# Antibody Fv design against ribosomal protein bS6

Target, small ribosomal subunit protein bS6 from Candidatus Coatesbacteria: MRDYETTVVLSPELEADRLEAKLDGLRQLFGEGVEIKDQGVQKLAYPINHHTQARYLMVFHKNEPERIADIEAKLRLDESVIRFLTCRGE

Starting Fv: VH: EVKLEESGGGLVQPGGSMKLSCAASGFTFSEYSMNWVRQSPEKGLEWVAEILDPSDNSAIYYAESVKERFTILRDDSKSSVYLQMNSLRAEDTGIYYCSRLDPVDEGLYFMLMGVWGAGTTVTVSS VL: DIQMTQSPTSLSASVGETVTITCRTSENIFGYLTWYQQKQGKSPQVLVYNVYSLEDGVPSRFSGSGSGTQYSLKINSLQPEDFGTYYCQHSKEPPLTFGGGTKLEIK

The site combines a strand surface, including Glu5, Thr7, Gln39, Gln42, Tyr56, Met58 and Arg83 through Cys87, with a loop running from Leu44 to Ile48. Initially, the heavy chain gathers around target Tyr46, Ile48 and Arg83, while the light chain covers much of the strand surface and reaches target Ala45.

Antibody residues are labelled heavy or light and numbered sequentially along each chain. All structures and binding effects here come from computation, not from experiment. Each mutant is built on, and compared with, the best design so far, called the incumbent.

## 1. Light Gly31Arg

Light Gly31Arg, in CDR-L1, is predicted to bind better than the starting design. Glycine makes no lasting contact, whereas arginine forms a salt bridge with target Glu5 and lies against Cys87. Its reach and positive charge plausibly explain the gain. Some contacts elsewhere go, including the hydrogen bond from light Ser67 to Glu5, while light Lys92 gains a backbone hydrogen bond with target Ala45. This mutant becomes the incumbent.

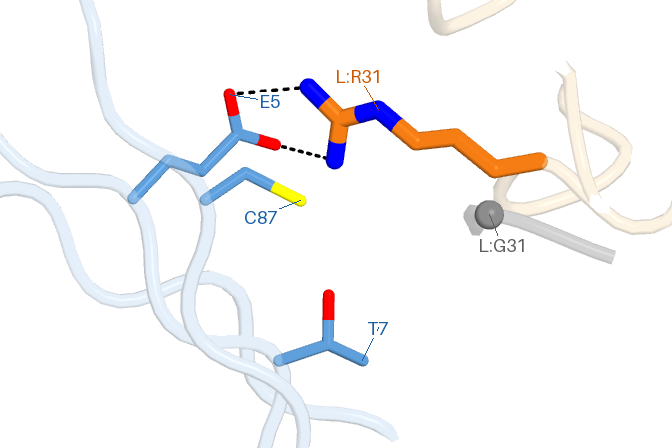
Light Gly31Arg near target Glu5, Thr7 and Cys87, with the old side chain gray, the new one orange and target residues blue. Here and below, any dashes link polar atoms that lie close in one sampled model; the description keeps to bonds found in a majority of the models.

## 2. Light Tyr32Thr

Light Tyr32Thr ranks far lower than the incumbent. The CDR-L1 tyrosine both hydrogen-bonds to target Tyr56 and rests against it. With threonine, the complex cannot be modelled reliably. A short side chain probably cannot supply the same reach and contact area, and Tyr32 stays.

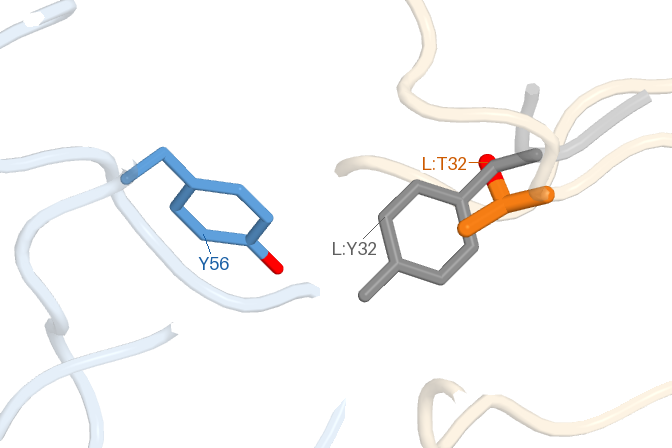
Light Tyr32Thr beside target Tyr56.

## 3. Heavy Tyr109Gln and Met111Phe

Together, heavy Tyr109Gln and Met111Phe underperform badly in silico. In the incumbent's CDR-H3, Tyr109 lies against target Ile48 and Arg83, and Met111 against Tyr46. The mutant has no trustworthy placement, so new contacts cannot be read, and this pair alone cannot show which substitution is responsible. Neither is adopted.

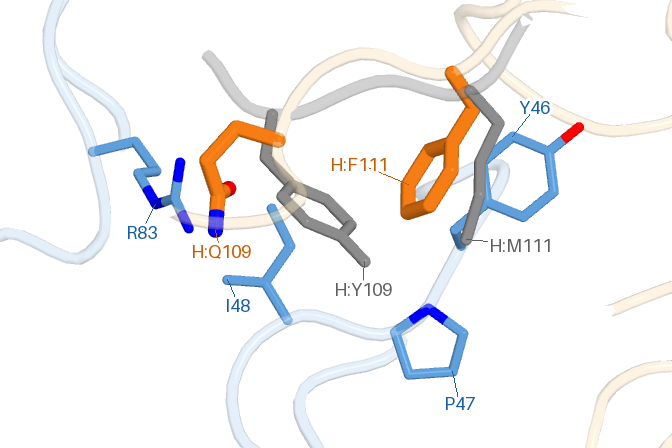
Heavy Tyr109Gln and Met111Phe laid onto the earlier design's pose, with target Tyr46, Pro47, Ile48 and Arg83.

## 4. Heavy Leu52Ile and Tyr109Gln

Heavy Leu52Ile with Tyr109Gln is predicted to bind far worse. Leu52, in CDR-H2, normally contacts target Tyr46 and Pro47, but the binding geometry is again uncertain. The shared glutamine suggests that losing the ring against target Ile48 and Arg83 is costly, although isoleucine may contribute. The incumbent stands.

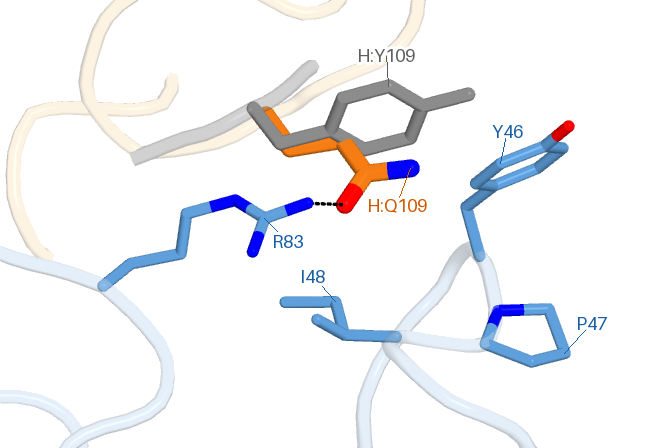
Heavy Tyr109Gln with target Tyr46, Pro47, Ile48 and Arg83.

## 5. Heavy Leu101Ile and light Pro94Phe

The combination of heavy Leu101Ile and light Pro94Phe is expected to enhance affinity. Isoleucine keeps the CDR-H3 contact with target Tyr46 using a differently branched side chain. In CDR-L3, phenylalanine retains proline's contact with target Ala45 and also reaches Tyr46. Fuller hydrophobic enclosure of that tyrosine may outweigh the lost contact between heavy Leu108 and target Arg83, though this mutant does not separate the two contributions. Both substitutions are carried forward.

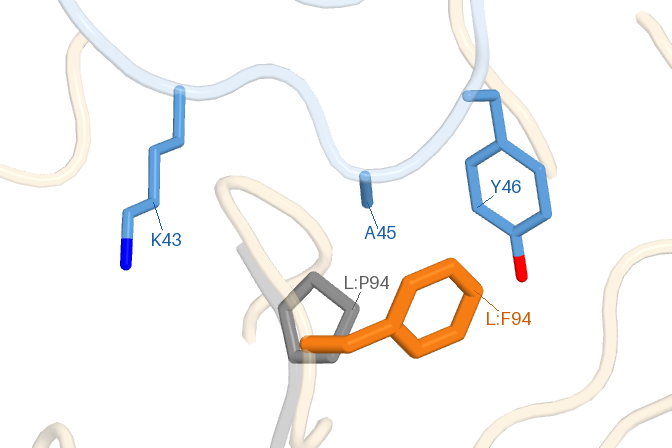
Light Pro94Phe with target Lys43, Ala45 and Tyr46.

## 6. Heavy Asp56Val and Gly107Val

Heavy Asp56Val plus Gly107Val is predicted to be strongly deleterious. Valine at 56, in CDR-H2, only grazes target Pro47, which aspartate contacts well. Valine at 107 loses glycine's faint contact with target Arg83, Phe84 and Leu85. The salt bridge from heavy Asp105 to Arg83 also disappears, and heavy Leu108 leaves target Thr7 and Phe84. A branched residue may distort CDR-H3 where glycine fits, but that effect is not isolated. The pair is discarded.

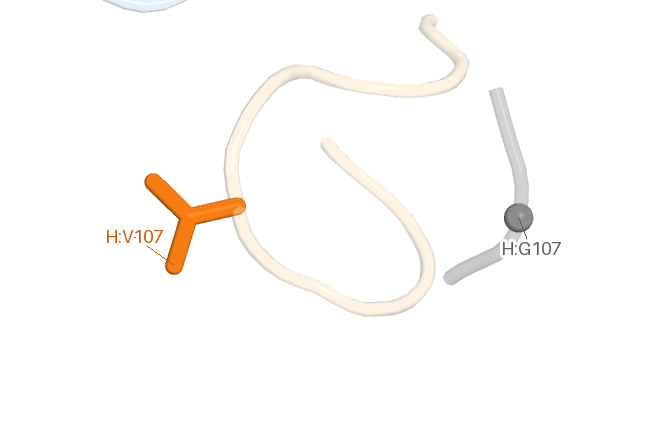
Heavy Gly107Val, with the old binder laid onto the new pose and no target residue near enough to draw.

## 7. Heavy Tyr109His and light Tyr32Arg

The mutant carrying heavy Tyr109His and light Tyr32Arg ranks much lower. Histidine still meets target Ile48 and Arg83. Arginine keeps a hydrogen bond to target Tyr56 but loses the packing against it. As with threonine, the missing aromatic surface at light 32 may matter, and the smaller, more polar ring at heavy 109 could add to the cost. Both tyrosines remain.

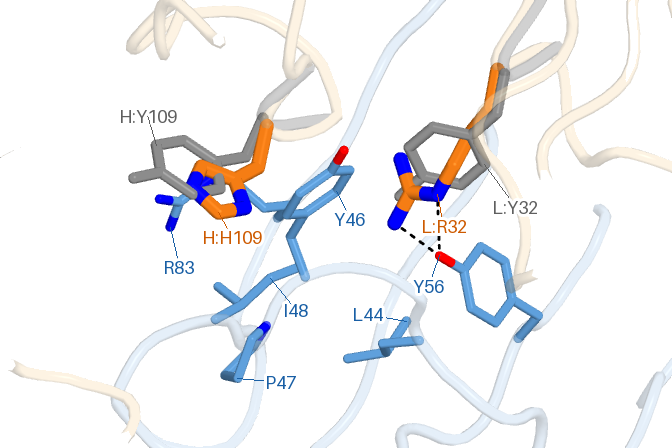
Heavy Tyr109His and light Tyr32Arg with target Leu44, Tyr46, Pro47, Ile48, Tyr56 and Arg83.

## 8. Heavy Leu108Ser and Tyr109Pro

Heavy Leu108Ser and Tyr109Pro are together expected to reduce affinity sharply. Serine gives up leucine's contacts with target Thr7, Phe84 and Leu85, and proline keeps Arg83 but loses Ile48. Heavy Phe110 picks up contact with Arg83, while the heavy Asp105 salt bridge breaks. The pair probably both strips hydrophobic surface and reshapes CDR-H3, and it is dropped.

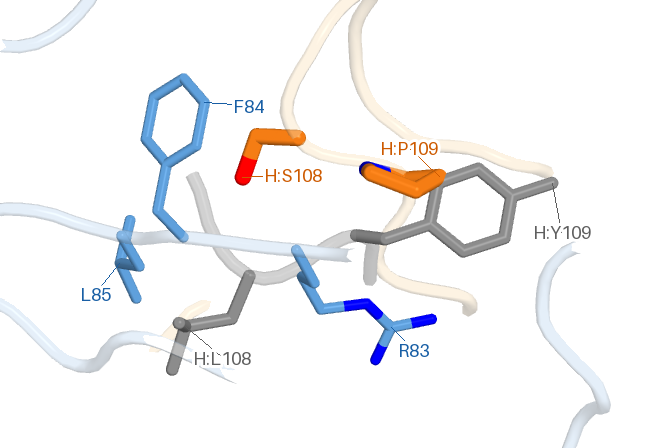
Heavy Leu108Ser and Tyr109Pro near target Arg83, Phe84 and Leu85, with the old binder laid onto the new pose.

## 9. Heavy Met111Tyr and light Ser91Asp

Heavy Met111Tyr with light Ser91Asp underperforms in silico. Tyrosine preserves the contact with target Tyr46, while aspartate, in CDR-L3, brushes only Ala45 where serine also brushes Tyr46. Some contacts appear elsewhere, but heavy Asp105 loses its salt bridge and heavy Tyr109 leaves target Ile48. An added hydroxyl or charge may sit poorly in this largely hydrophobic region. The incumbent is unchanged.

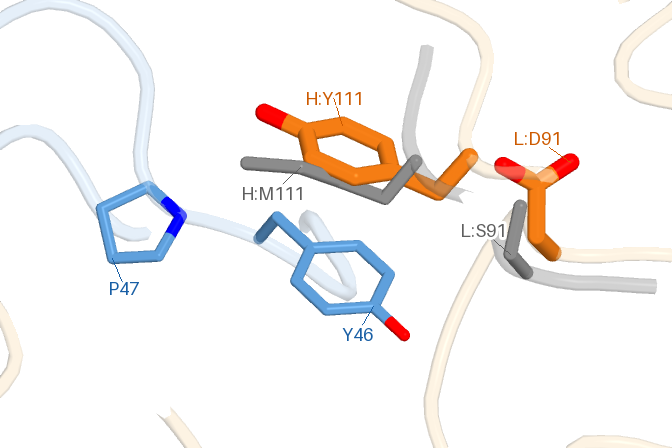
Heavy Met111Tyr and light Ser91Asp with target Tyr46 and Pro47.

## 10. Heavy Tyr109Gly and light Phe30Asp

Predicted binding is far worse with heavy Tyr109Gly and light Phe30Asp. Glycine loses target Ile48 and scarcely reaches Arg83. In CDR-L1, phenylalanine spans target Gln39, Gln42, Tyr56 and Met58, of which aspartate retains only Tyr56. Removing both broad rings likely leaves too little packing, and neither substitution is kept.

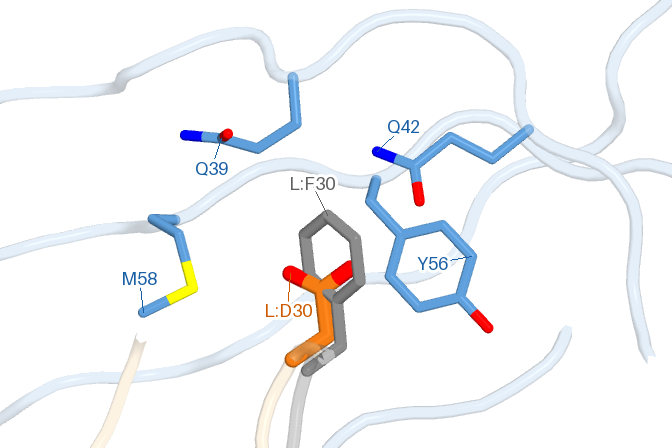
Light Phe30Asp with target Gln39, Gln42, Tyr56 and Met58.

## 11. Heavy Tyr109Phe and light Tyr52Phe

Heavy Tyr109Phe paired with light Tyr52Phe ranks far below the incumbent. Each substitution removes only a hydroxyl. Light Phe52, in CDR-L2, still contacts target Cys87, but heavy Phe109 holds Ile48 without Arg83. The heavy Asp105 salt bridge also goes, as do the heavy Leu108 contacts with target Thr7 and Phe84. The hydroxyl at 109 may help seat CDR-H3, though the light substitution cannot be cleared. Both are set aside.

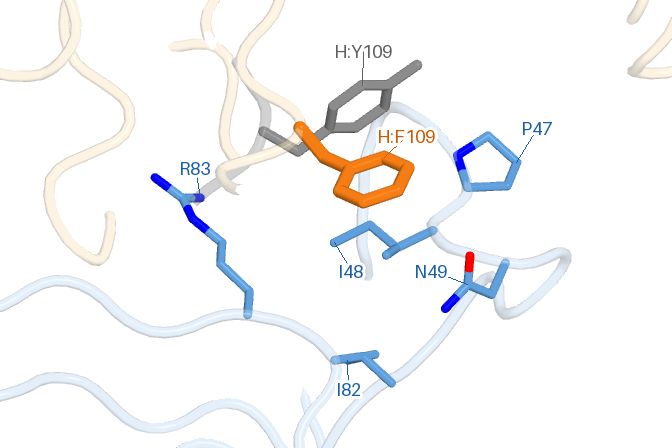
Heavy Tyr109Phe with target Pro47, Ile48, Asn49, Ile82 and Arg83.

## 12. Light Phe30Tyr and Ser91Asn

Light Phe30Tyr and Ser91Asn are jointly predicted to be highly deleterious. Tyrosine keeps all of phenylalanine's partners, asparagine settles against target Tyr46, and light Lys92 loses its packing with target Gln42. These modest shifts do not explain so large a drop. The incumbent holds.

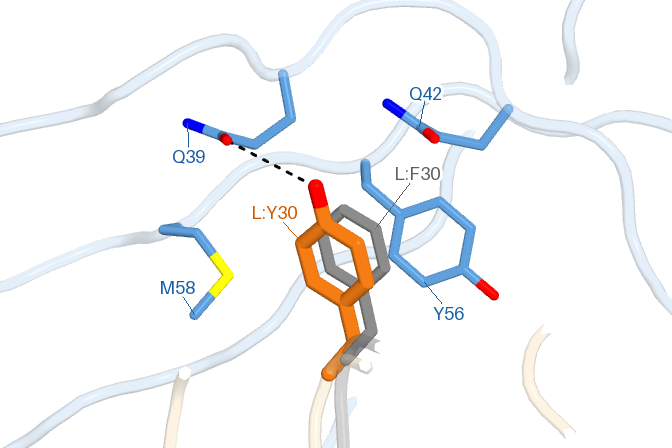
Light Phe30Tyr with target Gln39, Gln42, Tyr56 and Met58.

## 13. Heavy Met111Phe and light Glu93Ser

Heavy Met111Phe with light Glu93Ser outperforms the incumbent in silico. Phenylalanine takes over methionine's contact with target Tyr46, and serine, like glutamate, only skims target Lys43 and Ala45. Heavy Leu108 regains Arg83. A rigid, nonpolar ring may suit Tyr46, but the credit cannot be divided. That Phe111 is tolerated here points further to Gln109 as the problem in mutant 3. This design becomes the incumbent.

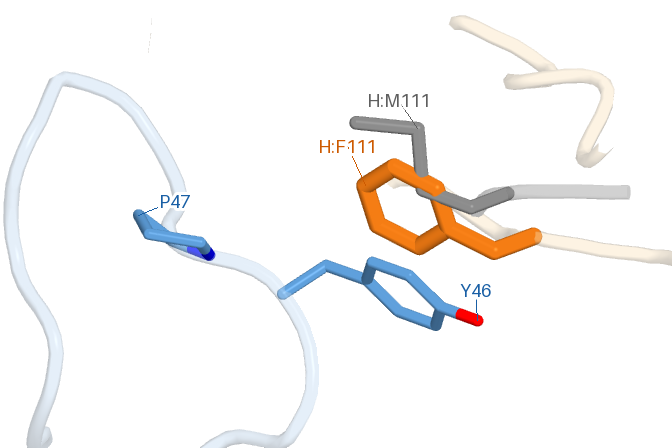
Heavy Met111Phe with target Tyr46 and Pro47.

## 14. Heavy Ile101Leu

Heavy Ile101Leu, a reversion, is predicted to bind much worse. Isoleucine sits against target Tyr46, whereas the leucine mutant yields no dependable model of the complex. Although earlier designs accommodate leucine, isoleucine matters in this background, perhaps because its shape fits better beside the newly introduced phenylalanines. Ile101 stays.

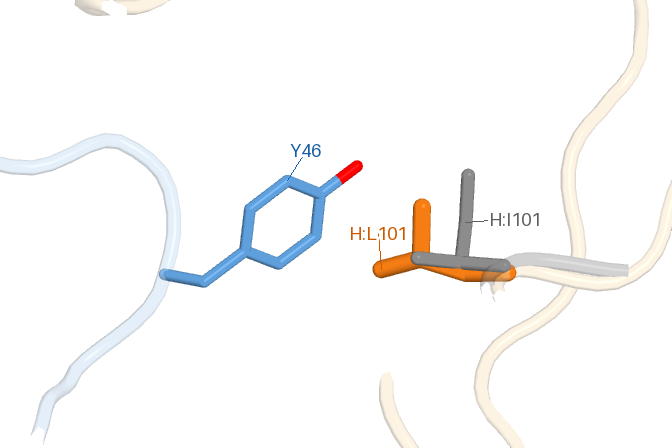
Heavy Ile101Leu laid onto the earlier design's pose, beside target Tyr46.

## 15. Heavy Pro103Ala

Heavy Pro103Ala is expected to reduce affinity greatly. Neither residue makes sustained contact with the target, yet the backbone hydrogen bond from heavy Gly107 to target Arg83 is lost. Proline probably acts indirectly, by restraining the shape of CDR-H3, and it is retained.

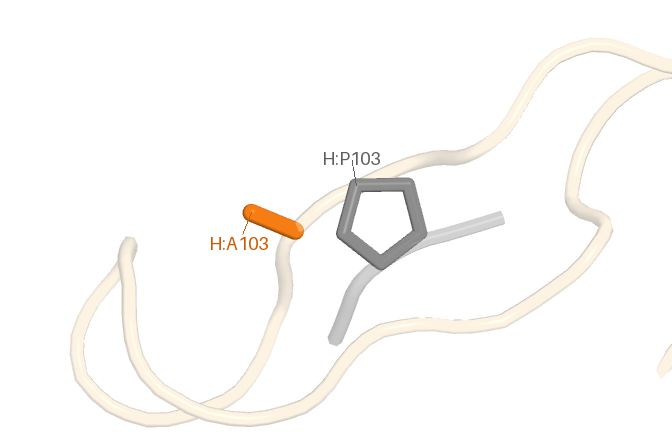
Heavy Pro103Ala, with no target residue close enough to be drawn.

## The resulting design and what bS6 wants

The best design overall is mutant 13, carrying heavy Leu101Ile and Met111Phe with light Gly31Arg, Glu93Ser and Pro94Phe. It ranks far higher than the start, and its interface is predicted with confidence.

Final Fv: VH: EVKLEESGGGLVQPGGSMKLSCAASGFTFSEYSMNWVRQSPEKGLEWVAEILDPSDNSAIYYAESVKERFTILRDDSKSSVYLQMNSLRAEDTGIYYCSRIDPVDEGLYFFLMGVWGAGTTVTVSS VL: DIQMTQSPTSLSASVGETVTITCRTSENIFRYLTWYQQKQGKSPQVLVYNVYSLEDGVPSRFSGSGSGTQYSLKINSLQPEDFGTYYCQHSKSFPLTFGGGTKLEIK

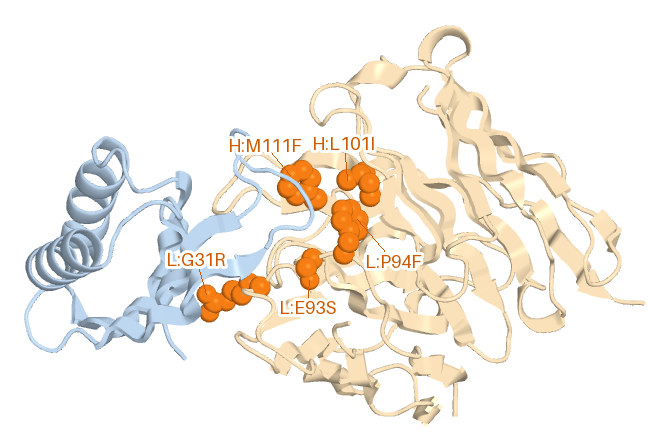
The whole final complex, with the target pale blue, the binder pale orange and side chains that differ from the start as orange spheres.

The predictions favor hydrophobic enclosure of target Tyr46 by heavy Leu52, Ile101 and Phe111 and light Phe94, with a hydrogen bond from heavy Glu50. On the strands, they favor a long cation at light 31 for target Glu5, and aromatic rings at light Phe30 and Tyr32 around target Tyr56. Around target Arg83, the preferred CDR-H3 offers a negative charge from Asp105, a backbone hydrogen bond from Gly107, aliphatic bulk from Leu108 and a tyrosine at 109 that also reaches target Ile48, all apparently supported by Pro103.

The predictions disfavor shrinking light Tyr32, replacing heavy Pro103 and restoring leucine at heavy 101 in this background. Every mutant altering heavy Tyr109, light Phe30 or light Ser91 also ranks lower, though always with a second substitution present. Even conservative changes deserve caution here, especially those that loosen the modelled hold of CDR-H3 on target Arg83.